Researcher: The target is large ribosomal subunit protein uL5 from Methanoculleus marisnigri: MTAMKDIYIDKVVVHMGVGESGERLVKAEDLVKQITGQKPVRTIAKRTQPAFGIRKGAPIGCKVTLRRENAEKFITTALDIIERRLAPSQFDRTGNVSFGIEEHTDFPGMSYDPTIGIYGMDVNVVLEYKGARIARRSVERRKLPADQKVNKEEAIAFMCENYRVEV

The starting nanobody is: QVQLVESGGGLVQAGGSLRLSCAASGSISGITKSGWYRQAPGKQRELVATISSSGRLIYADSVKGRFTISRDNAKNTVYLQMNSLKPEDTAVYYCRHRRNLGGVTDTYWGQGTQVTVSS

The predicted pose of the binder on its target:
């Protein structure tokens, strides 16, 4: 085991896309904050979509980026919710692992409120080598080989070995 | 294809009790959550109670203290004990199973069983 082969979770991005502004978006933001303990930022529509009453630039969702301990706490719970089962197609070639949670009420401490309803979320886990972090610092930057990015097979192995994921 | 069949519904006087059960046709593996939902005439289908694979329970506020969900994992059967029934509990009750098998999430619904509570 060398430090150059150590893989870690750089961040976990949690996104609720609600497709509208207003009360539903406010409820989504509250839920994300309750679940993750971190205030989300709004995501905006990149295109006007007249059929849905959406103008370019309108807030239609929210996301939070979790790091370090917050990321670890969230991903442990999220993986339990999906019974730690992922498909190979949920891993990309650059160290991203993506899956959905269909119902926010699956999280511990969440209750059902019929006026809020049920919200789903998308979870994206970004894996990196510890050495790749050094290359991104401007003072210490060096040209790194393209093979310094986590590949699909390594991401699968990491999740299976460290988070008891079944693929 | 798995089919869910509810039983135990019927007509009961207010204050009475019923026990619903939901049996699966065939084998289901990978169940992550099971539950009961209901739909009264003219209303949206609403959650009544759920139980996760880890045993975590959720109840709608309107049924807390009166209804109890339980599960027999060996039979893939989920039950709803309904006590102290009220006329507003009148609805078609639907069983639901959610599973994740090999990273694929599926949901199965039953056809429903009528529960009618007379005053």
């Amino acid at each position: 085991m060398t430090a150059m082969k150590d893989i870690y979770i750089d961040k976990v991005v949690v996104h609720m896309g609600v497709g509208e502004s207003g009360e539903r978006l406010v409820k989504a933001e509250d839920l994300v904050k309750q679940i993750t303990g971190q205030k989300p930022v709004r995501t905006i529509a990149k295109r006007t979509q007249p059929a849905f009453g959406i103008r370019k630039g309108a807030p239609i969702g929210c996301k939070v980026t979790l790091r370090r301990e917050n990321a670890e706490k969230f991903i442990t719970t999220a993986l339990d919710i999906i019974e730690r089962r992922l498909a190979p197609s949920q891993f990309d070639r650059t160290g991203n692992v993506s899956f959905g949670i269909e119902e926010h009420t699956d999280f511990p401490g969440m209750s059902y409120d019929p006026t809020i309803g049920i919200y789903g979320m998308d979870v994206n886990v970004v894996l990196e080598y510890k050495g790749a972090r050094i290359a991104r610092r401007s003072v210490e930057r060096r040209k790194l080989p393209a093979d310094q990015k986590v590949n699909k097979e390594e991401a699968i192995a990491f999740m299976c070995e460290n988070y008891r994921v079944e693929v | 294809q798995v089919q869910l069949v509810e039983s135990g519904g019927g007509l009961v006087q207010a204050g009475g009790s019923l026990r619903l059960s939901c049996a699966a046709s065939g084998s289901i593996s990978g169940i992550t959550k099971s539950g009961w939902y209901r739909q009264a005439p003219g209303k949206q289908r609403e959650l009544v109670a759920t139980i996760s694979s880890s045993g975590r329970l959720i109840y709608a506020d309107s049924v807390k203290g009166r209804f109890t969900i339980s599960r027999d994992n060996a039979k893939n059967t989920v039950y709803l004990q309904m006590n102290s029934l009220k006329p507003e509990d009148t609805a078609v009750y639907y069983c639901r199973h959610r599973r994740n098998l090999g990273g694929v999430t599926d949901t199965y619904w039953g056809q429903g069983t009528q529960v009618t509570v007379s005053s």

Modeller: Every structure and outcome here comes from computation, and none from measurement.

Researcher: Numbering sequentially along each chain, what do the binder's CDR3 swaps Arg98 to Ile and Thr107 to Tyr do?

Modeller: Computed binding goes down sharply. Arg98 forms salt bridges with target Glu103 and Asp106, while Thr107 only grazes target Glu102. The variant cannot be placed reliably. Losing the positive charge is a plausible cause, but the swaps are not separated. The starting sequence remains the working design.

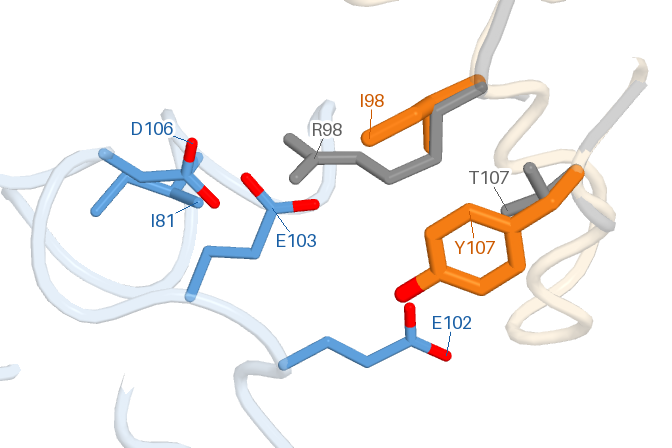
Arg98 to Ile and Thr107 to Tyr overlaid on the earlier pose, with old side chains gray, new ones orange, and target residues including Glu102, Glu103 and Asp106 blue. Throughout, dashed lines are the polar contacts of just the one model drawn; the discussion ignores those that don't recur across predictions.

Researcher: What about Arg56 to Ile in CDR2, with Gly103 to Ala in CDR3?

Modeller: The pair is predicted to impair binding severely. Arg56 hydrogen-bonds to the target backbone at Thr105, Asp106, Phe107 and Met110, which an isoleucine side chain cannot do. Gly103 lightly touches the target around Arg85 and Gln90. No trustworthy pose emerges, and either swap could contribute.

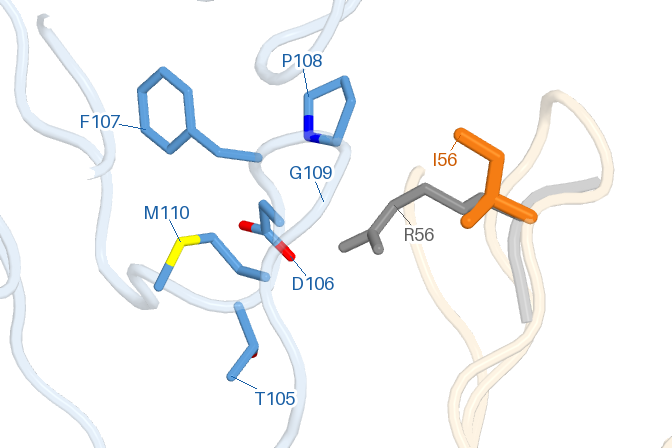
Arg56 to Ile overlaid on the earlier pose, beside target Thr105 through Met110.

Researcher: And Asn100 to Arg in CDR3?

Modeller: Predicted binding is much weaker. Asn100 hydrogen-bonds to the backbone of target Ile82 and Arg85. The longer arginine may not fit that arrangement in this design, though its placement is too uncertain to tell.

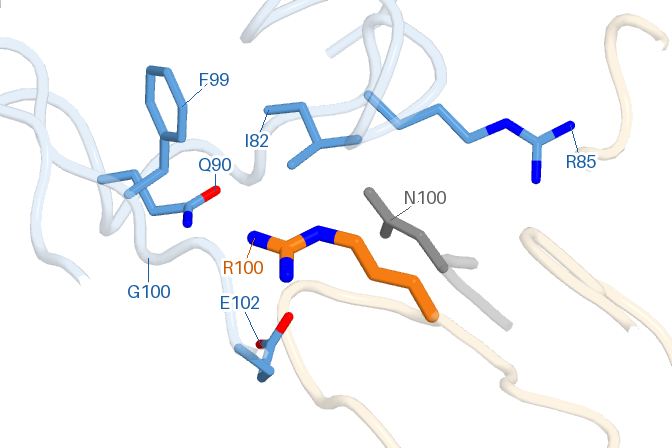
Asn100 to Arg near target Ile82, Arg85, Gly100 and Glu102.

Researcher: How do Arg98 to Asn and Thr105 to Ala, both in CDR3, fare?

Modeller: They are predicted to diminish binding greatly. Binder Thr105 only brushes target Glu102, so the likelier cause is that neutral asparagine cannot replace the Arg98 salt bridges. There is no dependable pose to confirm that.

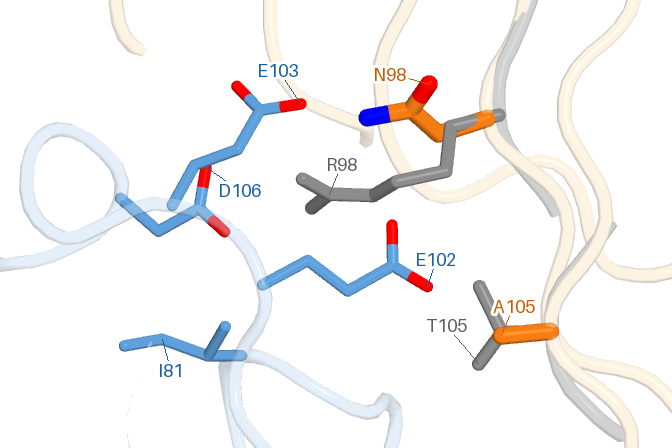
Arg98 to Asn and Thr105 to Ala overlaid on the earlier pose, near target Glu102, Glu103 and Asp106.

Researcher: What happens with Ser54 to Leu in CDR2?

Modeller: Computed binding goes up. Serine has no steady partner, whereas leucine rests against target Asp80, in a helix. The larger side chain probably adds contact surface that serine cannot reach. Leu54 joins the working design.

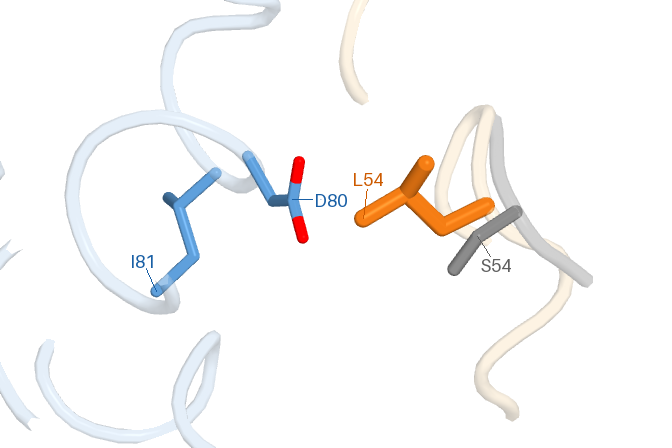
Ser54 to Leu beside target Asp80 and Ile81.

Researcher: On that background, what about Asn100 to Arg with Thr107 to Tyr?

Modeller: Together they are predicted to improve binding, and both are kept. Arg100 gives up the asparagine's hydrogen bonds but lies against target Ile82, bonds to the backbone of target Gly100 and forms a salt bridge with target Glu102. Tyr107 hydrogen-bonds to target Glu103, and binder Thr105 gains a bond to Glu102.

A positive charge and a far-reaching hydroxyl plausibly suit this acidic loop. Since Arg100 alone fares badly in the starting design, it seems to depend on Tyr107, Leu54 or both.

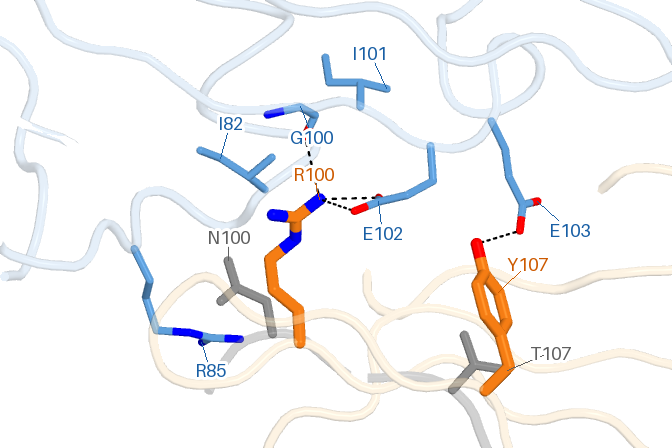
Asn100 to Arg and Thr107 to Tyr with target Ile82, Gly100, Glu102 and Glu103.

Researcher: What does Ile58 to Gln do in CDR2?

Modeller: Predicted binding is weaker. Ile58 lightly touches target Thr105 and Met110 through Tyr112. Glutamine contacts target Ser111 and hydrogen-bonds to the Met110 backbone, but binder Arg56 loses its bonds to target Phe107 and Met110. The new polar group may compete with its neighbour, so this step suggests that adding a hydrogen bond can cost others.

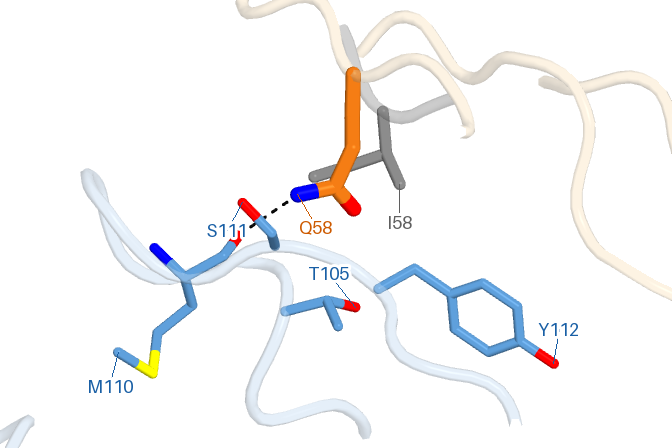
Ile58 to Gln among target Thr105, Met110, Ser111 and Tyr112.

Researcher: And binder Tyr107 to Arg?

Modeller: Computed binding drops steeply. The tyrosine that bonds to target Glu103 is gone, and the complex has no reliable arrangement. Despite the nearby acids, positive charge apparently cannot substitute for the ring and hydroxyl.

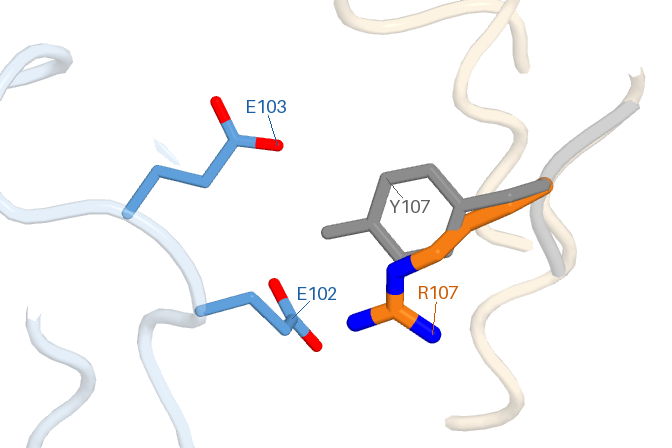
Tyr107 to Arg overlaid on the earlier pose, near target Glu102 and Glu103.

Researcher: What about Ile58 to Leu with Tyr107 to Asp?

Modeller: This step is predicted to impair binding greatly. Leu58 sits against target Thr105, Ser111 and Tyr112, and binder Arg98 gains packing with target Glu103. However, Asp107 loses the tyrosine's bond and finds no steady partner, while binder Lys33 loses its bond to target Thr105. Repulsion between aspartate and the target's glutamates could outweigh the added packing.

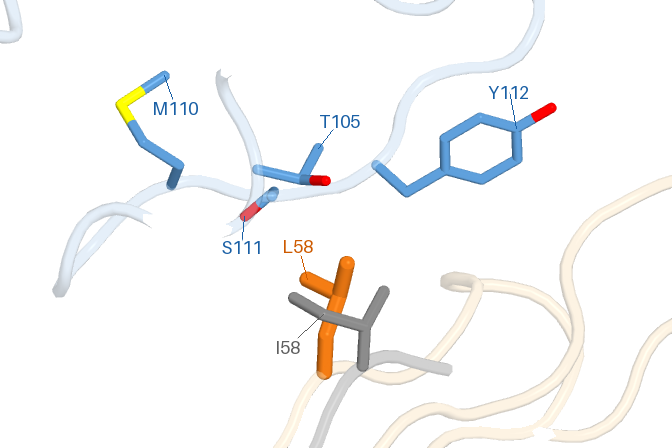
Ile58 to Leu beside target Thr105, Ser111 and Tyr112.

Researcher: What does Arg98 to Asn do by itself?

Modeller: Predicted binding is far weaker, with no credible pose. This time the loss belongs to that swap alone, supporting the idea that the salt bridges to target Glu103 and Asp106 anchor the binder.

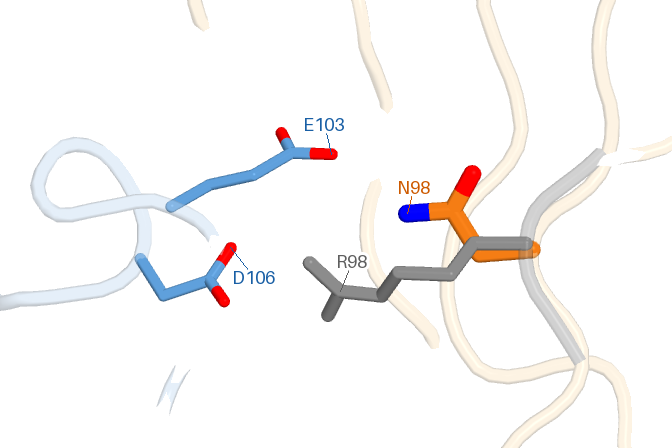
Arg98 to Asn overlaid on the earlier pose, facing target Glu103 and Asp106.

Researcher: And Arg56 to His?

Modeller: Computed binding is essentially unchanged. Arginine here bonds to the backbone of target Thr105, Phe107 and Met110 and leans on Pro108. Histidine keeps the Thr105 bond and packs against target Asp106, so a smaller hydrogen-bonding side chain may suffice. The working design retains Arg56.

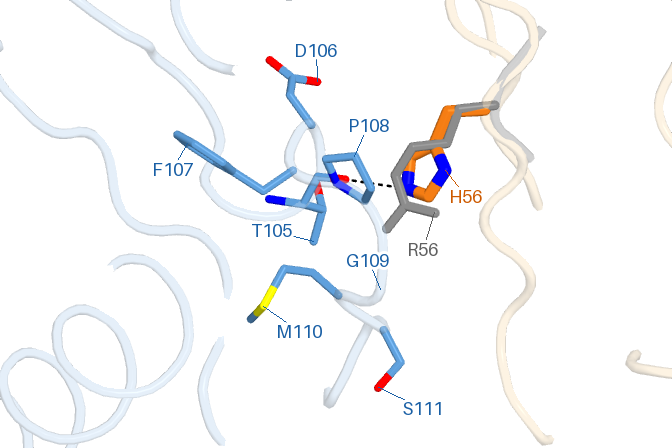
Arg56 to His along target Thr105 through Ser111.

Researcher: How about Leu54 to Asn with Arg100 to Glu?

Modeller: They are predicted to diminish binding sharply. They remove the leucine touching target Asp80 and reverse the charge paired with target Glu102. Repulsion is a reasonable suspicion, but the variant's position is unresolved and neither swap is isolated.

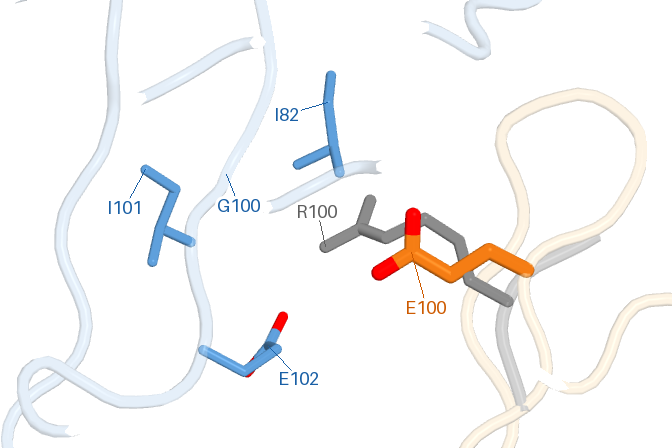
Arg100 to Glu near target Ile82, Gly100 and Glu102.

Researcher: What happens with Ile31 to Tyr in CDR1?

Modeller: Computed binding goes down. Isoleucine only skims target Glu83, and tyrosine makes no lasting contact. So small a difference in contacts does not explain the result.

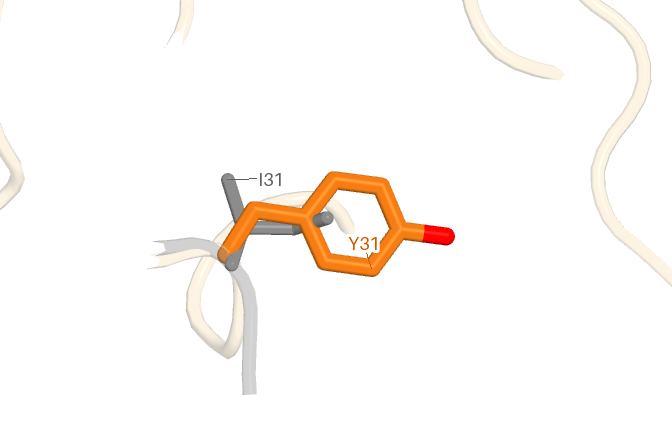
Ile31 to Tyr, with no target residue close enough to draw.

Researcher: What about Ile58 to Leu with binder Thr105 to Tyr?

Modeller: The pair is predicted to boost binding, and both enter the working design. Leu58 turns glancing contacts into packing against target Thr105, Ser111 and Tyr112. Tyr105 still lies against target Glu102, but hydrogen-bonds to the target's Gly100 backbone instead of that glutamate.

Its neighbours change partners too. Binder Arg100 trades its links to target Gly100 and Glu102 for a bond to the target's Arg85 backbone, and binder Tyr107 switches from target Glu103 to Glu102. The gain could come from either swap or both.

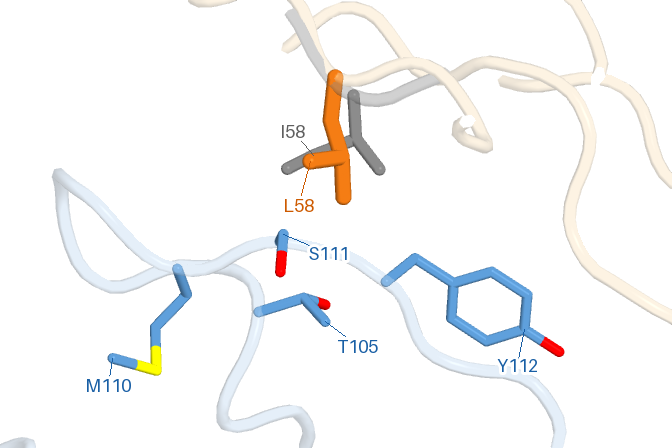
Ile58 to Leu with target Thr105, Met110, Ser111 and Tyr112.

Researcher: And Lys33 to Tyr in CDR1, with Leu54 to Asn?

Modeller: Predicted binding is much weaker. Lys33 forms salt bridges with target Glu103 and Asp106, whereas Leu54 now only grazes target Asp80. The lost charge seems the likelier cause, though no clear pose emerges and Asn54 may share the blame.

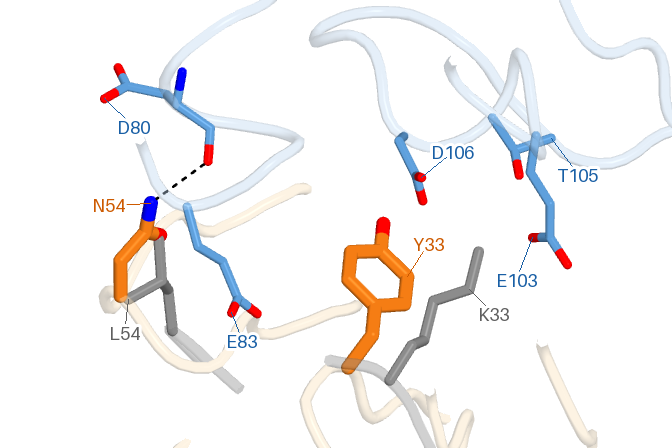
Lys33 to Tyr and Leu54 to Asn near target Asp80, Glu103 and Asp106.

Researcher: What do Gly103 to Asn and Tyr105 to Leu do in CDR3?

Modeller: Computed binding falls a long way. Leu105 still touches target Glu102 but lacks the tyrosine's bond to target Gly100. Binder Arg100 and Tyr107 also lose their hydrogen bonds to target Arg85 and Glu102, respectively. In exchange, Asn103 packs against target Gln90, binder Thr32 meets target Glu83, and Arg100 regains its salt bridge. Those gains apparently cannot replace the hydrogen-bond network.

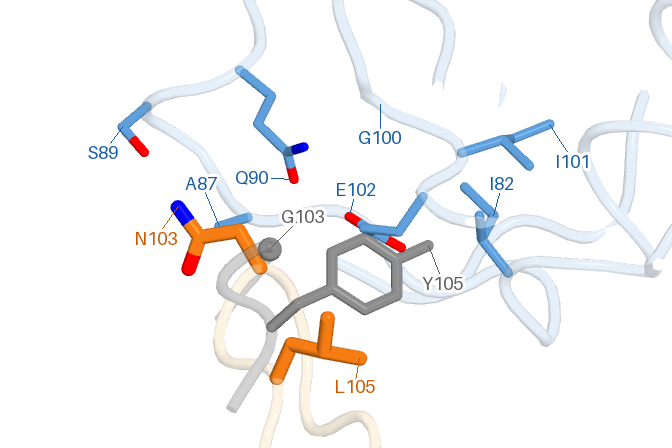
Tyr105 to Leu and Gly103 to Asn with target Gln90, Gly100 and Glu102.

Researcher: How do Arg100 to His and Tyr107 to Leu fare?

Modeller: They are predicted to impair binding severely. His100 stays against target Ile82 but loses the bond to target Arg85, and Leu107 has no steady contact where tyrosine bonds to target Glu102. Binder Tyr105 also loses its backbone partner, although Thr32 gains contact with target Glu83. Again, packing seems a poor substitute for these hydrogen bonds.

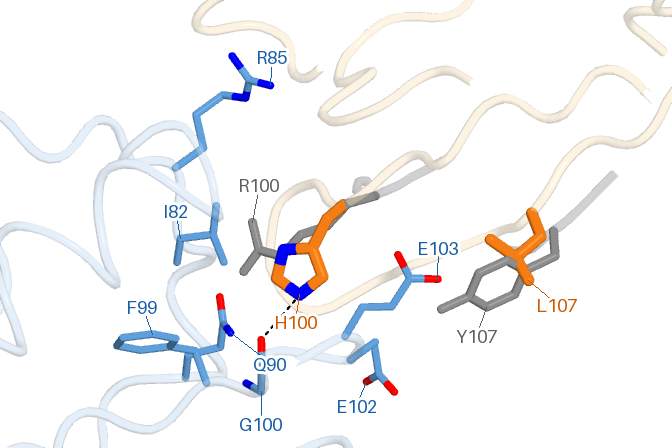
Arg100 to His and Tyr107 to Leu near target Ile82, Arg85, Gly100 and Glu102.

Researcher: Which design comes out best overall?

Modeller: The one carrying Ser54 to Leu, Ile58 to Leu, Asn100 to Arg, Thr105 to Tyr and Thr107 to Tyr. Its predicted binding is far stronger than the starting design's, and its interface is modelled with confidence.

Its sequence is: QVQLVESGGGLVQAGGSLRLSCAASGSISGITKSGWYRQAPGKQRELVATISSLGRLLYADSVKGRFTISRDNAKNTVYLQMNSLKPEDTAVYYCRHRRRLGGVYDYYWGQGTQVTVSS

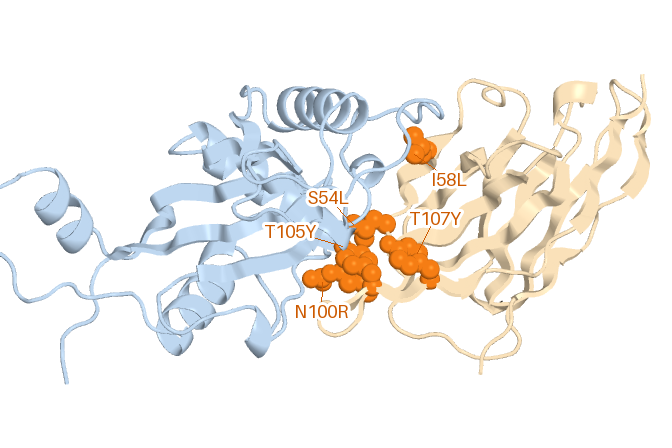
The whole final complex, with the target pale blue, the binder pale orange and side chains that differ from the start as orange spheres.

Researcher: So what does this target want from a binder?

Modeller: The predictions favor positive side chains facing its acidic patch. Binder Lys33 and Arg98 pair with target Glu103 and Asp106, and binder Arg96 also pairs with Glu103. Nearby, they favor Arg100, Tyr105 and Tyr107 as a set, hydrogen-bonding respectively to the target's Arg85 backbone, Gly100 backbone and Glu102.

In CDR2, they favor leucine at 54 and, alongside Tyr105, at 58, where it joins framework Leu47 against target Tyr112. Position 56 appears to need a side chain that can bond to the target backbone, with arginine and histidine about equal. Binder Ser53 adds a hydrogen bond to target Glu83.

The predictions argue against removing the charge at binder position 98, and probably at 33, and against glutamine at 58 or tyrosine at 31. Paired swaps also caution against acids at 100 or 107 and against replacing Tyr105 or Tyr107 with leucine. Even beside the acidic patch, positive charge is not always favored, as arginine at 107 shows.